# Designing an antibody Fv against a sigma factor-like DNA-binding protein

The target was a sigma factor-like helix-turn-helix DNA-binding protein from Planococcaceae.

Target sequence: MIPDITDELYDIDSKHLYMTTEEKKALAKIFASWSHKERVCYIAHVVESKSMQNIAKDLYVSKSMVQTHINRAKKKVLELVG

Starting Fv, with heavy (H:) and light (L:) chains each numbered sequentially: VH: QVQLQESGPGLVKPSETLSLTCTVSGGSISSSGYYWGWIRQPPGKGLEWIGSIYYSGSTYYNPSLKSRVTISVDTSKNQFSLKMNSMTAADTAVYYCARDAPYNGIAILLGEQGYFDYWGQGTLVTVSS VL: QSALTQPPSVSGAPGQRVAISCTGSSADNSALGLVHWYQQLPRTAPKLLIYGNKKRPSGVPDRFSGSQSGTSASLVITGLQPEDEADYFCQSGENRKYPAVFGTGTKVTVL

All structures and binding effects described here were predicted by computer rather than measured at the bench.

## Heavy-chain loops near target residues 9–27

The first variant, H:S56Q in CDR-H2, left predicted binding about the same. H:Ser56 had only grazed target His16, and the longer glutamine found no lasting partner. Elsewhere, the light chain gained a hydrogen bond to target Lys63 and lost that to target His45. The starting design was kept.

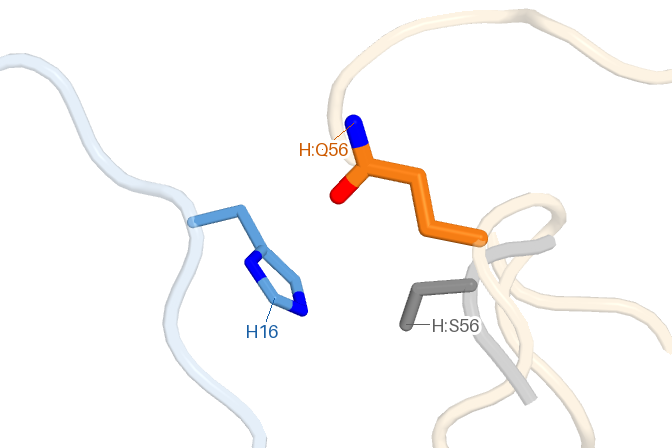
H:S56Q beside target His16, with the old side chain in gray, the new one in orange and the target in blue. These views use one predicted model apiece and draw its polar contacts as dashes; some don't hold up in repeat predictions, and the text doesn't count them.

H:L109M in CDR-H3 made no real difference to the modelled interaction and was not kept. Leucine had rested against target Leu9, Tyr10, Leu17, Met19 and Leu27, while methionine met Leu9, His16 and Met19. This largely hydrophobic patch seemed to accept either shape.

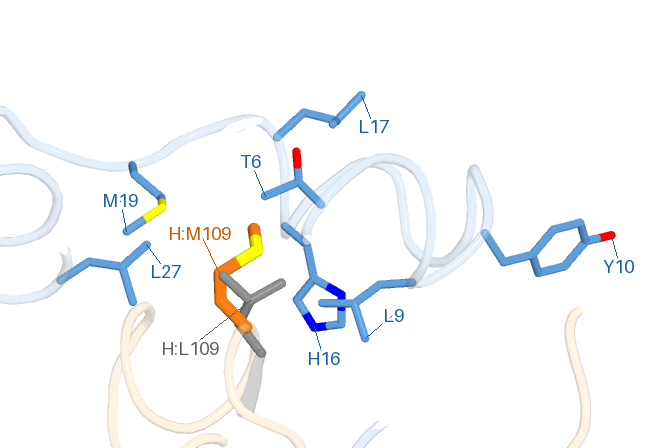
H:L109M among target Leu9, Tyr10, His16, Leu17, Met19 and Leu27.

With H:S32A in CDR-H1, predicted binding was essentially unchanged. Neither serine nor alanine held a contact with the target, and the starting sequence remained the best design so far.

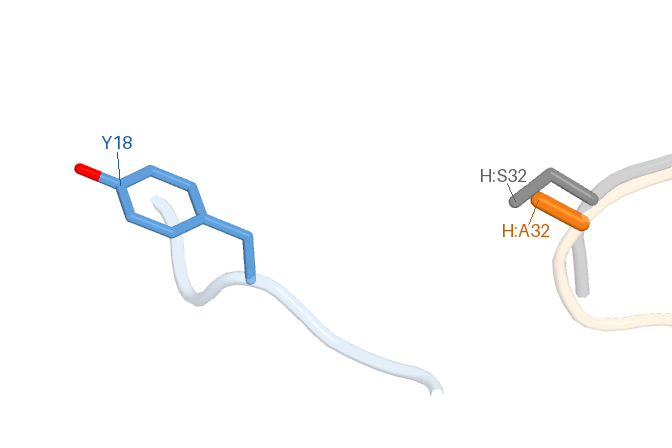
H:S32A with target Tyr18.

Pairing H:S32G with H:I108Y made predicted binding stronger. Position H:32 stayed out of contact, but H:Tyr108 in CDR-H3 reached target Ile12, where isoleucine had engaged nothing. H:Glu112 also gained a hydrogen bond to target Tyr42, while H:Ile106 slipped off target Val81. An aromatic ring meeting a hydrophobic side chain is a plausible benefit, but neither mutation was tested alone. Both were carried forward.

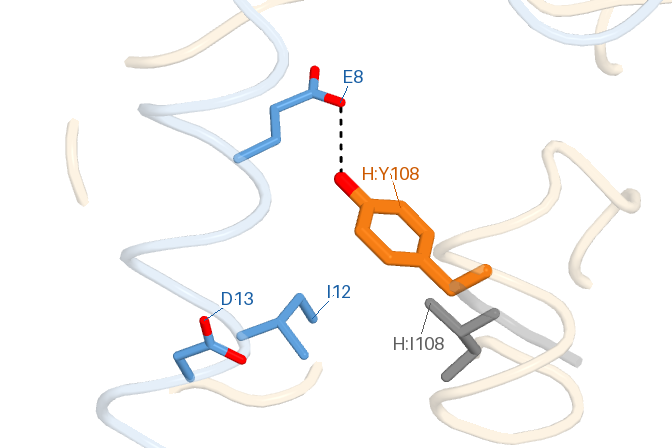
H:I108Y with target Glu8, Ile12 and Asp13.

The modelled interaction became much weaker with H:I106R. The isoleucine in CDR-H3 had lain against target Glu23, so a salt bridge might have seemed within reach, but the variant could not be placed reliably on the target. Hydrophobic neighbors such as target Leu27 and Val81 may have made the site unsuitable for a long, charged side chain.

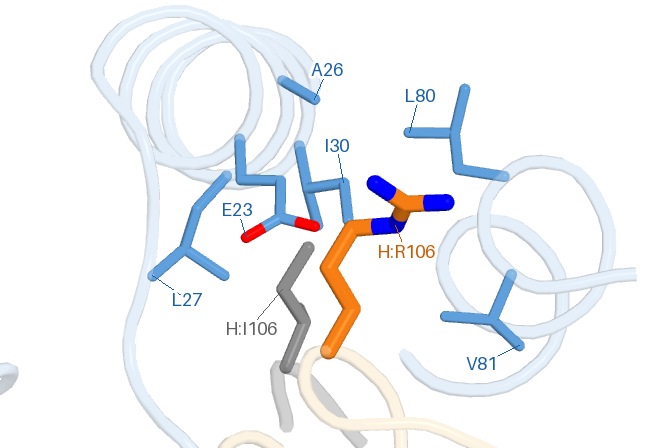
H:I106R with target Glu23, Leu27, Ile30 and Val81.

H:L109I was expected neither to help nor to hurt. In the best design so far, H:Leu109 leaned on target Met19, and isoleucine did the same. Together with the methionine result, this suggested tolerance for similarly sized hydrophobic residues. Leucine stayed.

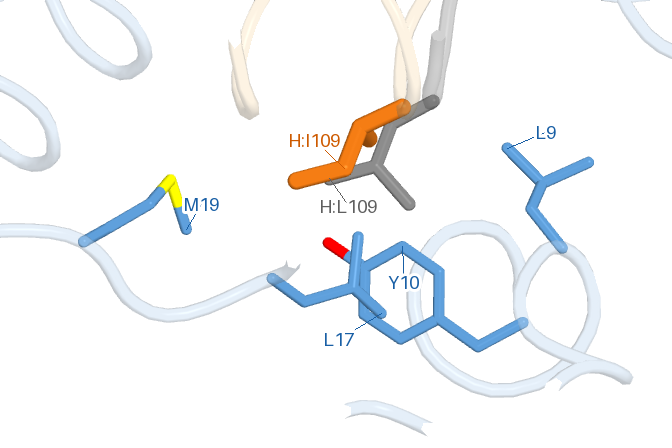
H:L109I with target Leu9, Tyr10, Leu17 and Met19.

## Around the target's C-terminal helix and His16 loop

Combining H:N104R in CDR-H3 with L:A100P in CDR-L3 gave far weaker predicted binding. H:Asn104 had brushed target Val81, and L:Ala100 had no regular partner. No trustworthy complex emerged for the variant. Arginine's bulk and charge or proline's backbone constraint could have been responsible, but their effects could not be separated, and both were dropped.

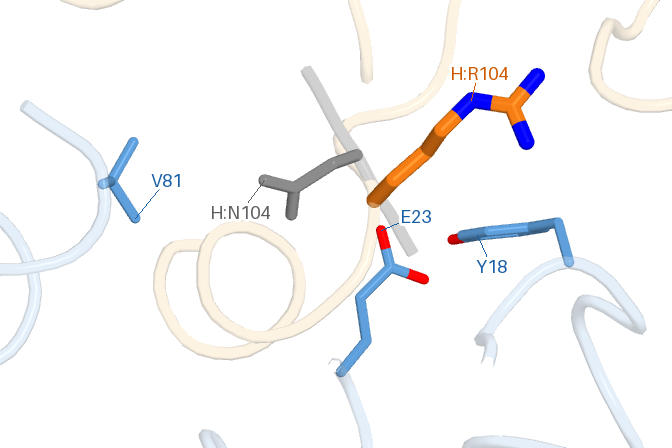
H:N104R with target Tyr18, Glu23 and Val81.

After H:G32Y, the modelled interaction was about as strong as before. Unlike glycine, tyrosine reached target His16 and Leu17 and hydrogen-bonded to the His16 backbone. H:Tyr103 also gained a bond to the backbone of target Gly82. The contacts did not explain why these additions brought no benefit, and glycine was retained.

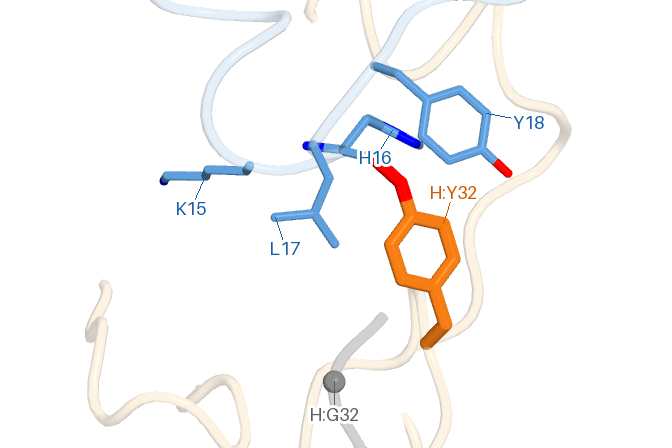
H:G32Y beside target Lys15, His16, Leu17 and Tyr18.

A variant carrying H:G111P and L:S30D was expected to hurt binding badly. H:Gly111 in CDR-H3 had skimmed target Val46, and L:Ser30 in CDR-L1 had hydrogen-bonded to target Gln67. The new binding arrangement was too uncertain to interpret. Proline may have distorted the loop, or aspartate may have introduced an unwelcome charge, but neither could be singled out.

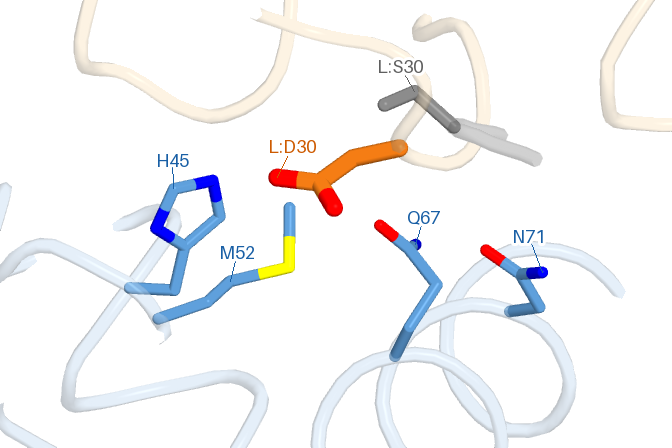
L:S30D, overlaid on the earlier design's pose, with target His45, Met52, Gln67 and Asn71.

H:Y103E in CDR-H3 weakened predicted binding. The tyrosine ring had covered target Val81, whereas glutamate made no stable contact. The binder shifted, gaining a hydrogen bond from H:Tyr35 to the target Lys15 backbone but losing light-chain bonds to target His45, Gln67 and Asn71. The ring may therefore have helped position the whole Fv.

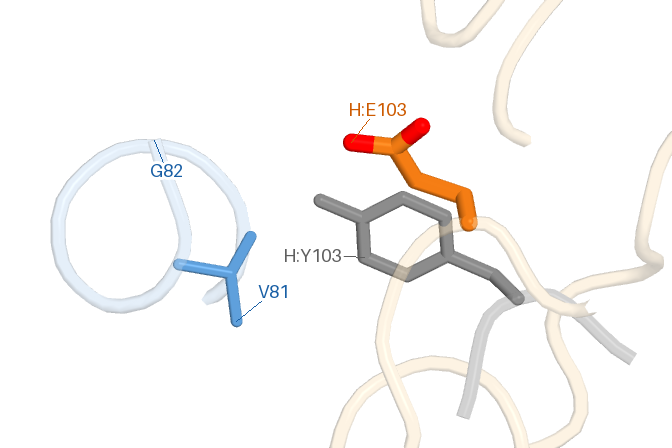
H:Y103E with target Val81 and Gly82.

## The hydrophobic surface around target Leu78

Predicted binding became much stronger with H:E112L in CDR-H3. Glutamate's hydrogen bond to target Tyr42 disappeared, and leucine made only glancing contact with Tyr42, Val77 and Leu78. H:Ile106 regained target Val81 and H:Tyr103 bonded to the target Gly82 backbone, although CDR-L1 lost contacts with target Gln67 and Lys74.

A reasonable inference is that stripping water from a carboxylate beside this greasy surface had cost more than its hydrogen bond repaid. This variant became the best design so far.

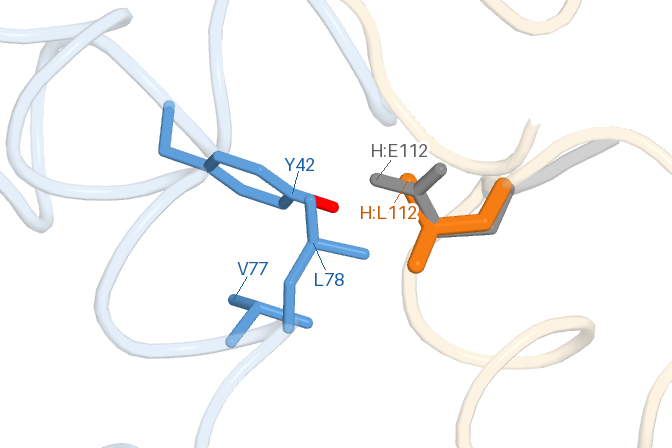
H:E112L with target Tyr42, Val77 and Leu78.

L:G33D in CDR-L1 made the modelled interaction weaker. Glycine and aspartate both sat at the fringe of target Lys74 and Leu78, and H:Leu112 settled against target Val77, so the contacts offered no clear explanation. A charge near Leu78 or the loss of glycine's flexibility might have been costly.

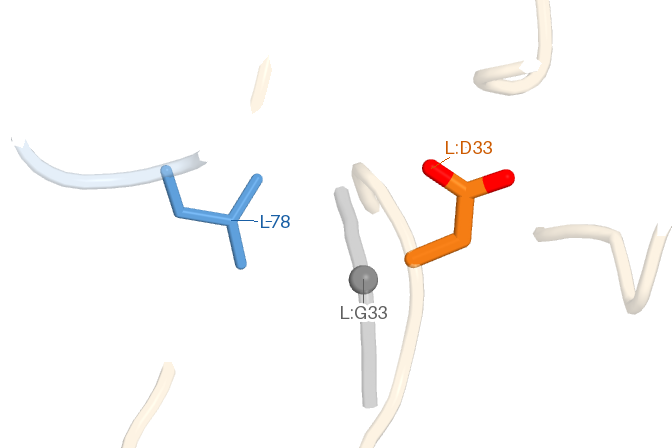
L:G33D beside target Leu78.

At the neighboring position, L:L34P left predicted binding far weaker. Proline touched target Leu78 as leucine had, but the binder moved. CDR-H3 picked up contacts with target Leu27, Leu78 and Val81, while H:Tyr103 lost its hold on target Gly82 and the L:Asn29 backbone lost its bond to target Asn71. Proline probably reshaped CDR-L1 enough to disturb the wider fit, and leucine was kept.

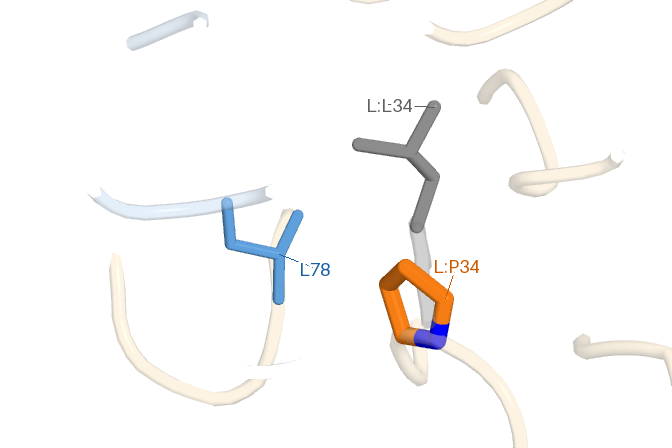
L:L34P beside target Leu78.

## CDR-H3 and CDR-L3 across the target surface

H:P102I in CDR-H3 strengthened the modelled interaction. Proline had made no persistent contact, whereas isoleucine nestled against target Leu17. H:Tyr35 and H:Tyr54 also closed onto target Lys15, with H:Tyr54 hydrogen-bonding to its backbone. The new hydrophobic contact, perhaps aided by a less constrained loop, likely improved the fit. The mutation joined the best design so far.

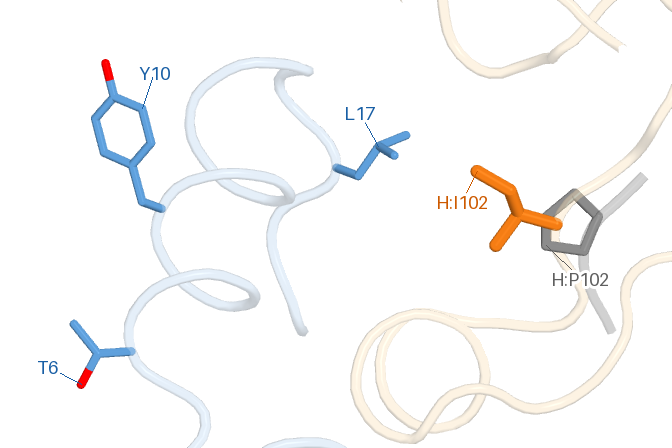
H:P102I with target Thr6, Tyr10 and Leu17.

Predicted binding held steady with L:K97N in CDR-L3, which was not adopted. Both residues bonded to target Ser49 through their own backbone, which may explain the tolerance. Asparagine also rested against Ser49, and the L:Arg96 backbone gained a bond to it, without evident benefit.

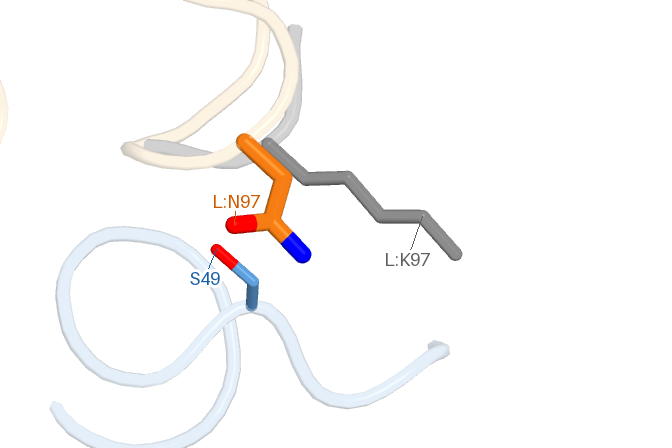
L:K97N beside target Ser49.

H:L110D in CDR-H3 was expected to hurt severely. Leucine had occupied a pocket lined by target Leu27, Ile30, Phe31, Trp34, Tyr42 and Val77, with its backbone hydrogen-bonded to Tyr42. The aspartate variant yielded no dependable bound structure. Most likely, a short, charged side chain could neither fill this pocket nor tolerate burial in it.

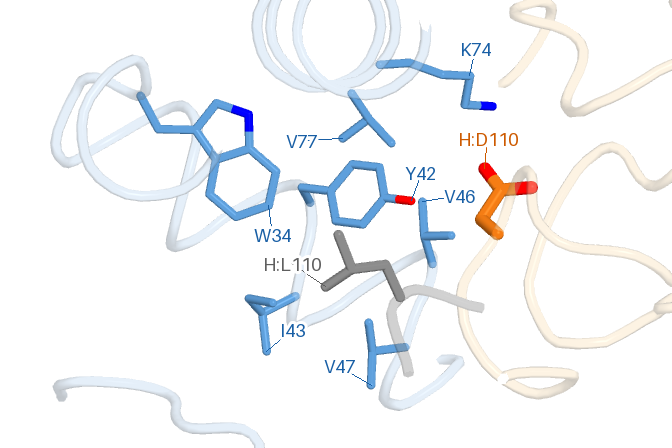
H:L110D, overlaid on the earlier design's pose, with target Trp34, Tyr42, Ile43, Val46 and Val77.

With L:R96L in CDR-L3, the modelled interaction got much weaker. Leucine preserved the backbone-to-backbone bond with target Val46 and the contact with Val47, but could not replace arginine's hydrogen bond to the Val47 backbone. Farther away, CDR-H3 lost contacts with target Trp34, Val81 and Gly82, while L:Ala31 gained one with target Lys74. Arginine's polar tip may have steadied the interface well beyond its own site.

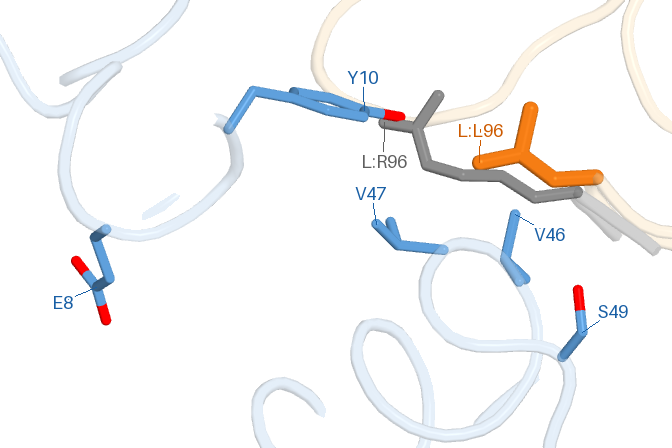
L:R96L with target Glu8, Tyr10, Val46, Val47 and Ser49.

H:Y103R produced far weaker predicted binding. Tyrosine had lain across target Val81 and Gly82 and bonded to the Gly82 backbone, whereas arginine found no settled partner. The binder shifted, and although H:Tyr108 gained contact with target Asp13, heavy-chain hydrogen bonds to target Asp11, Lys15 and Val81 were lost. Since both charges fared poorly here, the tyrosine itself probably mattered.

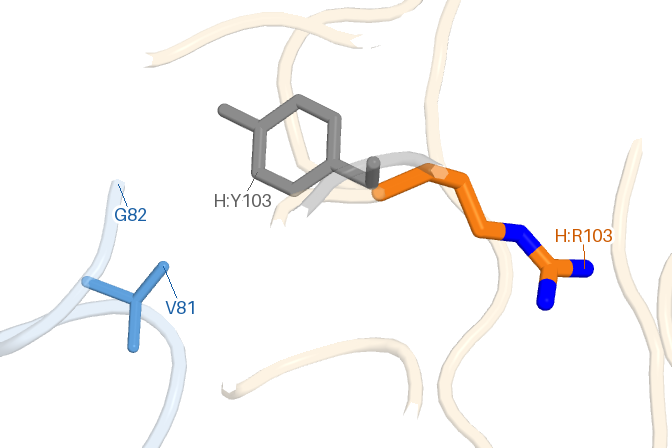
H:Y103R with target Val81 and Gly82.

## The whole interface

The best design overall carried H:S32G, H:P102I, H:I108Y and H:E112L, with the light chain unchanged. Its predicted binding was far stronger than that of the starting Fv, and its interface was modelled with confidence.

Final sequence: VH: QVQLQESGPGLVKPSETLSLTCTVSGGSISSGGYYWGWIRQPPGKGLEWIGSIYYSGSTYYNPSLKSRVTISVDTSKNQFSLKMNSMTAADTAVYYCARDAIYNGIAYLLGLQGYFDYWGQGTLVTVSS VL: QSALTQPPSVSGAPGQRVAISCTGSSADNSALGLVHWYQQLPRTAPKLLIYGNKKRPSGVPDRFSGSQSGTSASLVITGLQPEDEADYFCQSGENRKYPAVFGTGTKVTVL

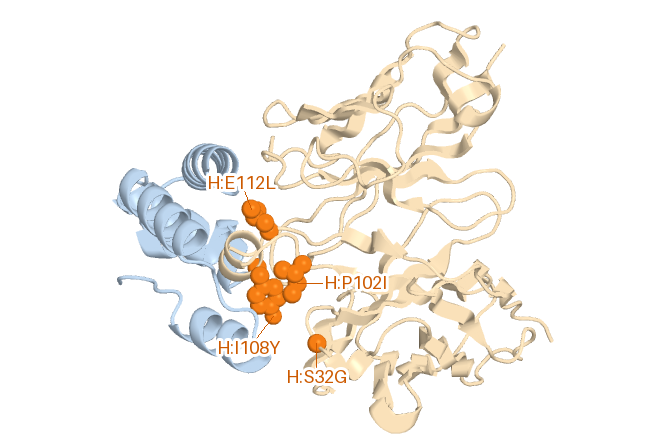
The final complex, with the target in pale blue, the binder in pale orange and side chains that differ from the start as orange spheres.

The predictions favored a largely hydrophobic CDR-H3, centered on H:Leu110 in the pocket around target Trp34 and Tyr42. Around it, they favored tyrosine at H:103 against target Val81 and Gly82, isoleucine at H:106 by target Glu23 and Val81, isoleucine at H:102 against target Leu17, and leucine over glutamate at H:112. Position H:109 accepted leucine, isoleucine or methionine. H:Tyr108 engaged target Asp11 and Ile12, though its individual contribution remained untested.

On the light chain, they favored glycine at L:33 and leucine at L:34 beside target Leu78, plus the hydrogen-bonding arginine at L:96, where CDR-L3 ran along target His45 to Ser49. Positions H:32, H:56 and L:97 were indifferent to the single mutations tried.

The changes to avoid, according to the predictions, were placing charge on the hydrophobic patches, putting proline at L:34, and giving up H:Tyr103 or L:Arg96. Extra hydrogen bonds alone were a poor guide to stronger predicted binding, and matching each side chain to the surface it faced appeared to matter more.